Sequence changes in an antibody Fv modelled against a RiboL-PSP-HEPN domain protein

Target, a RiboL-PSP-HEPN domain-containing protein from Rhodobacterales: MLPVLKQMMMVNVQQEATILAGFEVNYSKTDEHPSGADRLFKVMMRFEFSLKEIGYCQTARNQNAEVDWDRFANESLGVPFFDAIKAAGDVNVLLQTPPKRQIVDGQGYLNWEQVGAVSNIQELIGSLRRVRNNLFHGGKSGDPDKDRNDELVGNALSLIDAILQHDHDLRMMFEGNY

Starting Fv, numbered sequentially along each chain (H:, heavy; L:, light; unprefixed residues are the target's): VH: EVQLVESGGGLIQPGGSLRLSCVVSGFKLSRKFMSWIRQAPGKGLEWVSVILQSGRKFYADSVKGRFTISRDSSQNTLYLQMNSLRAEDTAVYYCARLTAEGSAWGQGTLVTVSS VL: DIQMTQSPSPLSASVGDRVTITCQASQDISYRLNWYQQKPGKAPKLLIHDASNLEAGVPSRFSGSGSGTDFTFTISSLQPEDIATYYCQQSRNFTFTFGGGTKVEIK

Folding the sequences together gives this model.
Amino acid sequence: MLPVLKQMMMVNVQQEATILAGFEVNYSKTDEHPSGADRLFKVMMRFEFSLKEIGYCQTARNQNAEVDWDRFANESLGVPFFDAIKAAGDVNVLLQTPPKRQIVDGQGYLNWEQVGAVSNIQELIGSLRRVRNNLFHGGKSGDPDKDRNDELVGNALSLIDAILQHDHDLRMMFEGNY
Amino acid sequence: EVQLVESGGGLIQPGGSLRLSCVVSGFKLSRKFMSWIRQAPGKGLEWVSVILQSGRKFYADSVKGRFTISRDSSQNTLYLQMNSLRAEDTAVYYCARLTAEGSAWGQGTLVTVSS
Amino acid sequence: DIQMTQSPSPLSASVGDRVTITCQASQDISYRLNWYQQKPGKAPKLLIHDASNLEAGVPSRFSGSGSGTDFTFTISSLQPEDIATYYCQQSRNFTFTFGGGTKVEIK
Repeated sequence: MLPVLKQMMMVNVQQEATILAGFEVNYSKTDEHPSGADRLFKVMMRFEFSLKEIGYCQTARNQNAEVDWDRFANESLGVPFFDAIKAAGDVNVLLQTPPKRQIVDGQGYLNWEQVGAVSNIQELIGSLRRVRNNLFHGGKSGDPDKDRNDELVGNALSLIDAILQHDHDLRMMFEGNY
Repeated sequence: EVQLVESGGGLIQPGGSLRLSCVVSGFKLSRKFMSWIRQAPGKGLEWVSVILQSGRKFYADSVKGRFTISRDSSQNTLYLQMNSLRAEDTAVYYCARLTAEGSAWGQGTLVTVSS
Repeated sequence: DIQMTQSPSPLSASVGDRVTITCQASQDISYRLNWYQQKPGKAPKLLIHDASNLEAGVPSRFSGSGSGTDFTFTISSLQPEDIATYYCQQSRNFTFTFGGGTKVEIK
């Protein structure tokens, strides 16, 4: 490979890594995702990395590290944080009409199951994770209820902001100045 | 009640080594950022090192490569291994939790580096 | 490392005076600045975190303000028990640099 071609390939590899070779794909259904979804993905990547760095980490199968969401919810946040976030009124959609669960129903069809109002901090954190999971795993591709999906993403970002104001060690790690 | 008690200070010649210890009670030190701060006689405070909950470590430029922060979570004890000591390392060394969730400091241990 | 420059040092004032201490960072540290009080022979005590938030039990005569690179610490009415050295400390990154300190004395 000529050196000029190798250099051009390294620059163009980043550009071509965003394009599937030989396929013409209509990405409009993915591009119609909720406002703030791209920010939520970036924020969630920083958030989960930071949780592990400040010690909310547990051993999964084969010693794989994963976030210890339950210990974080119980030890850092707890009932006082849950009561404060309810009183603030910034995340009412996550609290009252949380994101639905995507299921395979008894007939083998892909379907959505309603989730009842959140009653504790563990369920609130579960709703946060489900907003990201539903978006990332394609459950919301082309969903016509853009206003609700925008509200869910907005509430998720508001919740993360409130958590970062509450947990100082997490915020320091999240900011990435290291 | 939160208490941090440093020990291991003393008189040492330049080039020598010391290990400082800080025994912590009232909280689990593995769940907080933990720092060493020093203060030379008649001088101001100088941050030395921090260890994060994950074990990630940061050092002041003046001590990089010579000092190592560590902990023993089972004994709730923070350590500072100081190698290649210099006269300018002479100071009272404090262990501390510096976070905005409540700072806590020990009373310090004196390290004197002199011939 | 981020450099923190404090002024004045030292400072003399009378009981009841308003005392102002400034701290300048060598780069933007947002609101990530803390203020400590150290009395002779004692370990430092945190008074203010994140520029302006008073710690529990700290008298309301203490206050802080600022953002970016320029920060101010104020004692609205100096009391005899406020004789101490005051330090700013940045927490923007994990090299928690302190200022040089300001020794406050009463005339």

All structures and binding outcomes were predicted by computation, and none was measured in an assay.

Design 1. H:p.Arg31Gly and H:p.Phe33Val altered CDR-H1, where H:Arg31 had formed a salt bridge with Glu75 near the like-charged Arg71, and H:Phe33 had packed against Ile54, Asp169 and Met172. With the parent sequence as the baseline, the pair sharply lowered predicted affinity and was discarded. No reliable complex was obtained. Loss of the salt bridge, the aromatic surface or both may have been responsible.

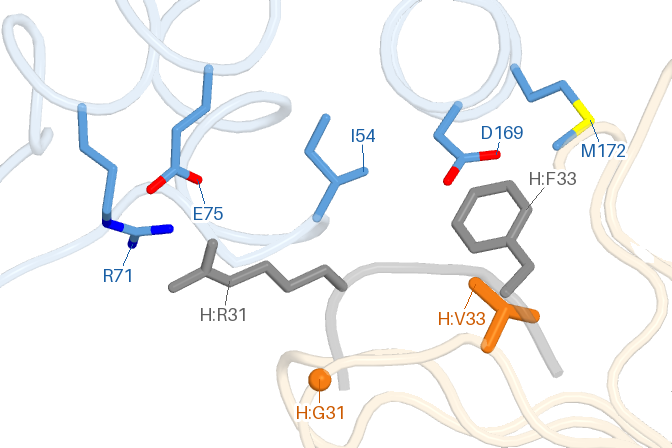
H:p.Arg31Gly and H:p.Phe33Val near Ile54, Arg71, Glu75, Asp169 and Met172, with old side chains gray, new ones orange and target residues blue. Dashes in these pictures mark polar contacts in a single prediction; only those that persist from model to model count as bonds in the text.

Design 2. H:p.Leu52Glu replaced a CDR-H2 leucine that lay against Met173. The predicted effect on affinity was strongly detrimental, and the leucine was kept. The model could not place the Fv with confidence. A carboxylate was probably ill suited to a site beside a nonpolar methionine and near the acidic Glu53.

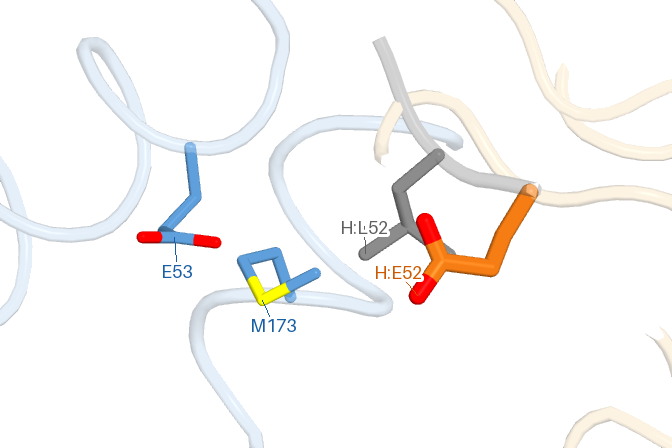
H:p.Leu52Glu with target Glu53 and Met173.

Design 3. H:p.Ala100Pro and H:p.Glu101Pro replaced two CDR-H3 residues resting on His168, while L:p.Ser91Asp replaced a CDR-L3 serine that grazed Met172. Together they probably improved binding, according to the prediction, and this design became the parent sequence. H:Pro100 still packed against His168, H:Pro101 made no lasting contact, and L:Asp91 hydrogen-bonded to His168. H:Thr99 also gained packing on His168 and a hydrogen bond to Asp169. The prolines may have stiffened the loop against this target helix, although no change was tested alone.

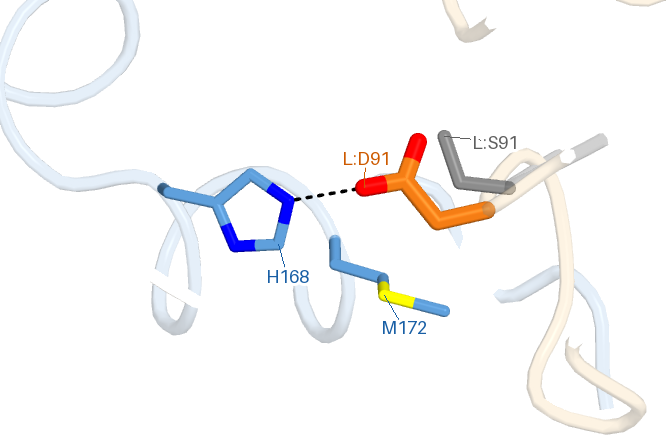
L:p.Ser91Asp with target His168 and Met172.

Design 4. H:p.Phe33Asn, H:p.Gln53Tyr and L:p.Asp91Leu were combined. In the new parent sequence, H:Phe33 had contacted Ile54 and Asp169, and L:Asp91 had bonded to His168. H:Gln53 had packed against Ile54 and Gly55 and hydrogen-bonded to Asp169 and the Ile54 backbone. What the changes did to modelled binding was weaken it greatly, and they were dropped. No dependable pose emerged, perhaps because aromatic packing and polar contacts were disturbed at once.

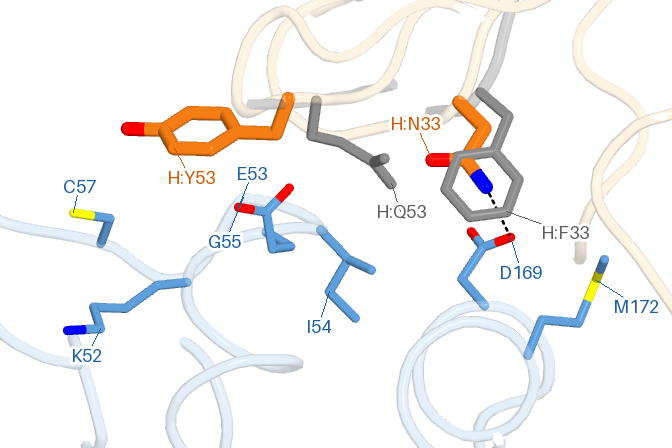
H:p.Phe33Asn and H:p.Gln53Tyr with target Ile54, Gly55, Asp169 and Met172.

Design 5. H:p.Phe33Val alone replaced the ring lying against Ile54 and Asp169. With valine in place, predicted binding was far weaker than for the parent sequence, which was retained. The binding mode became uncertain. Valine is hydrophobic but short, so the position probably required the reach and flat face of the ring to span these separate target segments.

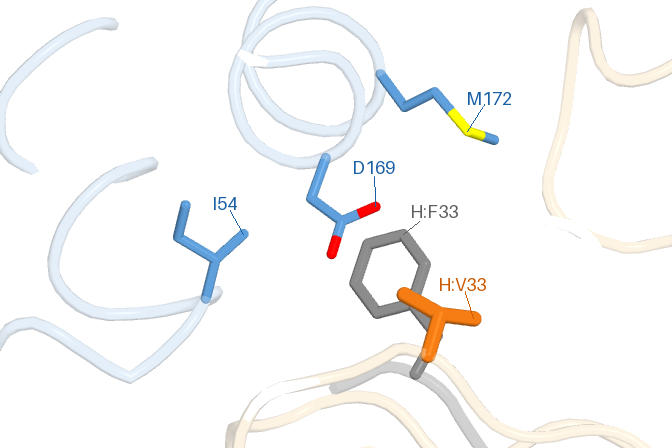
H:p.Phe33Val with target Ile54, Asp169 and Met172.

Design 6. H:p.Lys28Ile altered a CDR-H1 residue with no stable target contact, while L:p.Asn93Ser and L:p.Phe96Trp altered CDR-L3 residues touching Asn177 and Met172, respectively. The set kept predicted affinity near the parent sequence's baseline and was not adopted. Both new light-chain residues kept those partners, and H:Ile28 remained unengaged. H:Arg56 gained packing on Glu53, L:Asp91 gained packing on His168, and L:Phe94 formed a backbone hydrogen bond with Asn177. The loss of a salt bridge between L:Asp50 and Arg171 may have offset these gains.

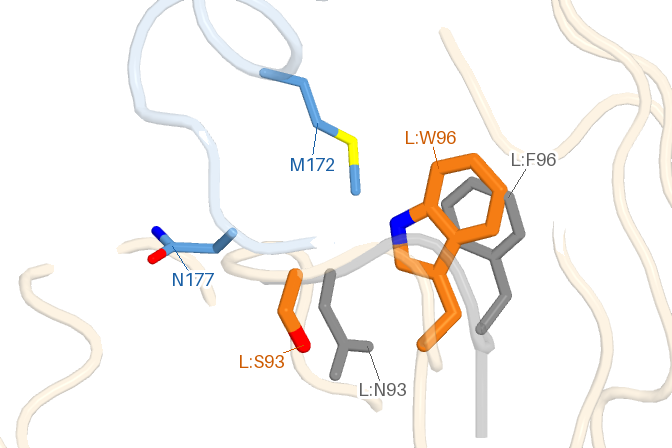
L:p.Asn93Ser and L:p.Phe96Trp with target Met172 and Asn177.

Design 7. H:p.Leu52Lys, H:p.Ser54Leu and L:p.Phe96Tyr were made together. H:Leu52 had brushed Glu53 and Met173, H:Ser54 had held Glu53 through packing and hydrogen bonds, and L:Phe96 had rested on Met172. The expected effect on affinity was severely detrimental, and none was kept. The complex could not be modelled confidently. A charge at H:52 or the missing hydroxyl at H:54 could explain this, but the individual effects were unresolved.

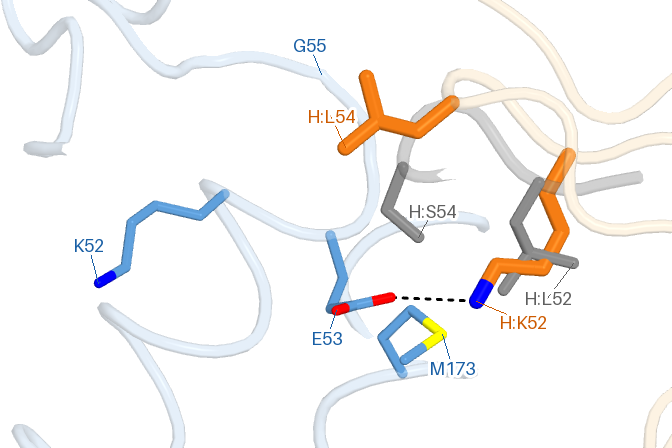
H:p.Leu52Lys and H:p.Ser54Leu with target Glu53 and Met173.

Design 8. L:p.Asn93Tyr enlarged the residue lying against Asn177, in a target loop. It probably made no difference to modelled binding, and the parent sequence stood. Tyrosine retained the contact, and L:Phe94 again gained a backbone hydrogen bond to Asn177. Since serine had also been accommodated in design 6, side-chain size appeared to matter little here.

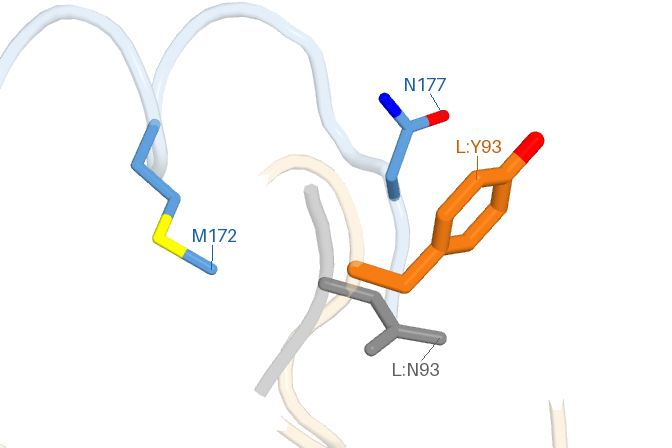
L:p.Asn93Tyr with target Met172 and Asn177.

Design 9. L:p.Phe96Ile exchanged the ring on Met172 for a branched aliphatic group. What this did to predicted binding was weaken it, so phenylalanine stayed. Isoleucine scarcely reached Met172, and L:Asp91 lost its hydrogen bond to His168. Methionine packs well against aromatic faces, which the smaller side chain presumably could not replace.

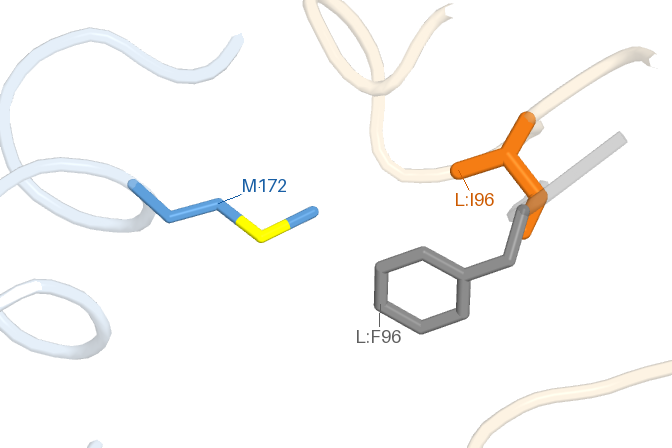
L:p.Phe96Ile with target Met172.

Design 10. H:p.Lys28Thr altered a residue without a persistent contact, and H:p.Pro100Ala removed the proline resting on His168. With both in place, predicted binding was weaker than for the parent sequence, and neither was retained. H:Thr28 stayed unengaged, while H:Ala100 made only marginal contact with His168. Reduced coverage of the histidine was the likelier cause, though it was not isolated.

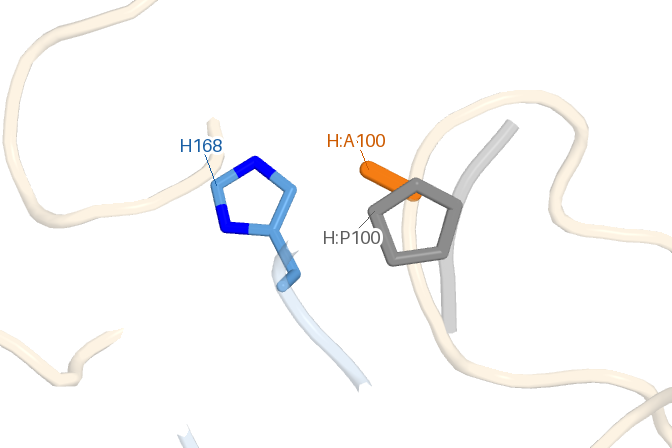
H:p.Pro100Ala with target His168.

Design 11. L:p.Phe96Arg substituted a long, charged side chain for the ring against Met172. Relative to the parent sequence, it lowered predicted affinity and was set aside. Arginine still packed against Met172, so the contacts alone did not explain the decline. Placing a charge on a nonpolar patch may have carried a desolvation cost.

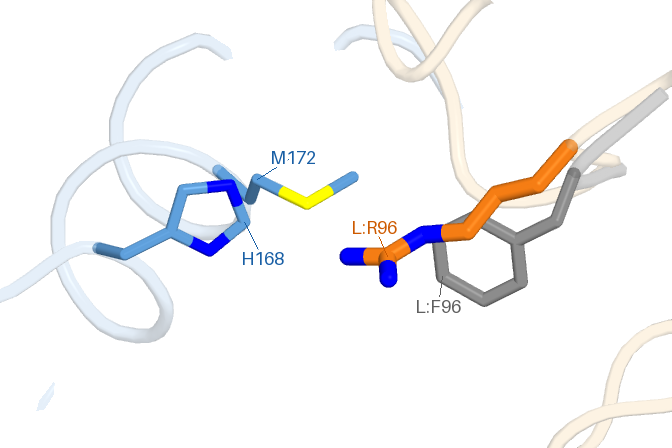
L:p.Phe96Arg with target His168 and Met172.

Design 12. H:p.Phe33Leu replaced the ring contacting Ile54 and Asp169, and L:p.Phe96Trp enlarged the one contacting Met172. The computed effect on affinity was detrimental, and the parent sequence was kept. L:Trp96 stayed on Met172, but H:Leu33 retained only Asp169, and H:Thr99 lost its hydrogen bond to that residue. Tryptophan had been tolerated among the changes of design 6, which pointed tentatively to the leucine.

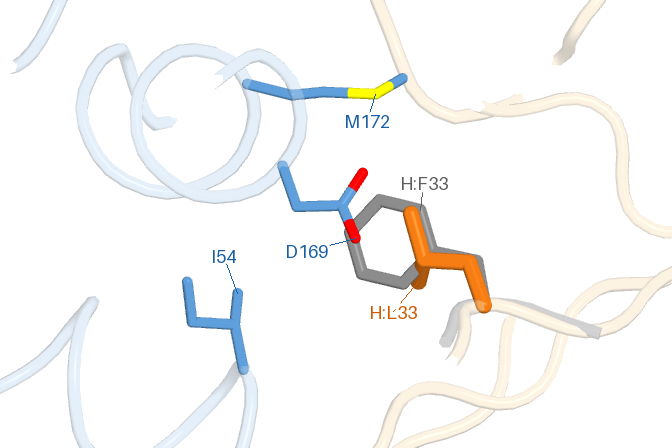
H:p.Phe33Leu with target Ile54, Asp169 and Met172.

Design 13. H:p.Gln53Lys, H:p.Thr99Asn and L:p.Asp91Glu altered three hydrogen-bonding residues. H:Gln53 had engaged Ile54, Gly55 and Asp169, H:Thr99 had engaged His168 and Asp169, and L:Asp91 had bonded to His168. The combination probably impaired binding severely, judging by the prediction, and was abandoned. No trustworthy pose was found. All three replacements were polar but longer, suggesting that fit mattered as well as polarity.

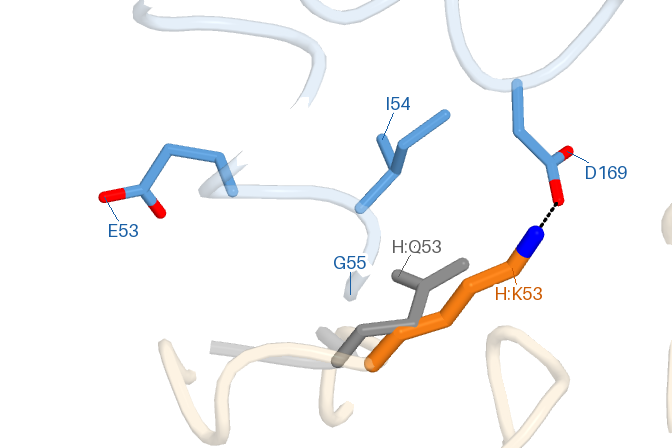
H:p.Gln53Lys with target Glu53, Ile54, Gly55 and Asp169.

Design 14. L:p.Asp50Glu lengthened the CDR-L2 residue that formed a salt bridge with Arg171. What it did to predicted binding was leave it essentially as it was, and aspartate was retained. Glutamate made the same bridge, the flexible arginine presumably accommodating the extra methylene group.

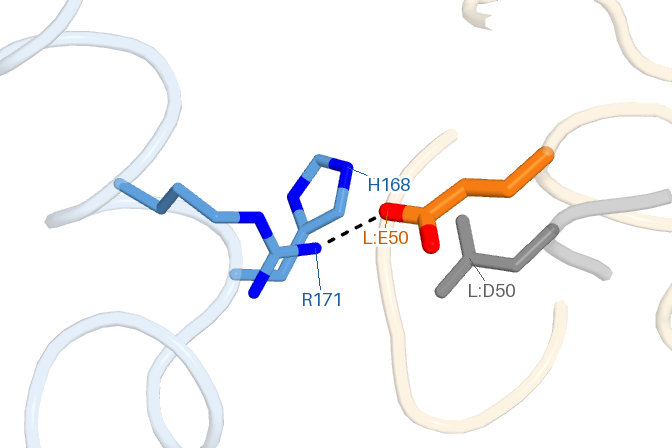
L:p.Asp50Glu with target His168 and Arg171.

Design 15. H:p.Ser54Asn replaced the serine bonded to Glu53, and H:p.Thr99Leu replaced the threonine that touched His168 and hydrogen-bonded to Asp169. With these in place, predicted binding was stronger than for the parent sequence, which this design replaced. H:Asn54 kept packing and a hydrogen bond with Glu53, though not the bond between backbones, while H:Leu99 packed across His168, Asp169 and Met172. Asp169 gained a salt bridge with H:Arg97 and a backbone hydrogen bond with H:Phe33, and L:His49 met His168. The hydrogen bonds from H:Gln53 to Ile54 and L:Asp91 to His168 were lost, as was L:Phe94 packing on Met173. Broader coverage of the helix and new partners for Asp169 may have outweighed these losses, but neither change could be credited alone.

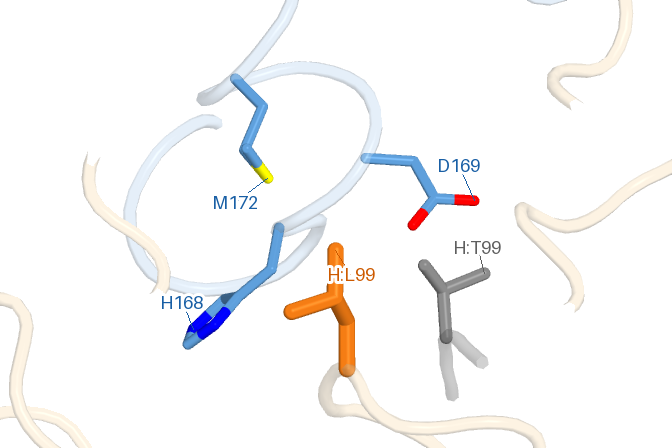
H:p.Thr99Leu with target His168, Asp169 and Met172.

Design 16. H:p.Pro100Leu replaced a proline that packed against His168 and shared a backbone hydrogen bond with it. With the parent sequence as the baseline, the change raised predicted affinity and was kept. Leucine preserved both interactions, while H:Leu99 lost contact with Met172 and L:His49 with His168. The contacts did not account for the gain, although the order of alanine, proline and leucine suggested that a larger nonpolar side chain covered the histidine better.

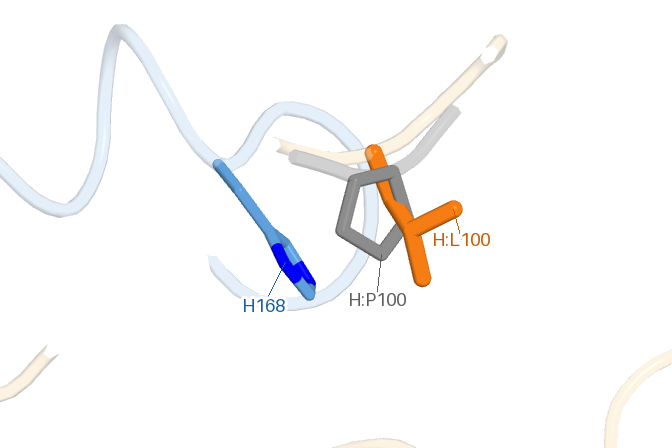
H:p.Pro100Leu with target His168.

Design 16 was the best overall, with a confidently modelled interface and predicted binding far stronger than that of the starting Fv. It carried H:p.Ser54Asn, H:p.Thr99Leu, H:p.Ala100Leu, H:p.Glu101Pro and L:p.Ser91Asp.

Final sequence: VH: EVQLVESGGGLIQPGGSLRLSCVVSGFKLSRKFMSWIRQAPGKGLEWVSVILQNGRKFYADSVKGRFTISRDSSQNTLYLQMNSLRAEDTAVYYCARLLLPGSAWGQGTLVTVSS VL: DIQMTQSPSPLSASVGDRVTITCQASQDISYRLNWYQQKPGKAPKLLIHDASNLEAGVPSRFSGSGSGTDFTFTISSLQPEDIATYYCQQDRNFTFTFGGGTKVEIK

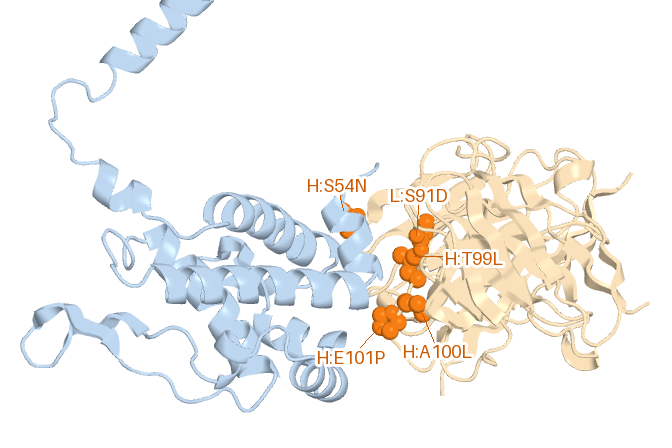
The final complex, with the target pale blue, the Fv pale orange and side chains differing from the start as orange spheres.

The predictions favored a binder centred on the helical target residues His168, Asp169 and Met172. They favored phenylalanine at H:33, an aromatic ring at L:96, and leucines at H:99 and H:100 against His168, with H:Pro101 resting on His166. Around this core, the best model placed hydrogen-bonding side chains at H:53 and H:54 against Asp169 and Glu53, and L:Phe94 against Met172, Asn177 and Tyr178. Salt bridges joined H:Arg31 to Glu75, L:Arg32 and L:Arg92 to Glu175, and L:50, where either acidic residue served, to Arg171. L:93 tolerated varied side chains. The predictions disfavored smaller, nonaromatic residues at H:33, isoleucine or arginine at L:96, a charge at H:52 (shown alone only for glutamate) and, less certainly, alanine at H:100 or replacement of H:Gln53.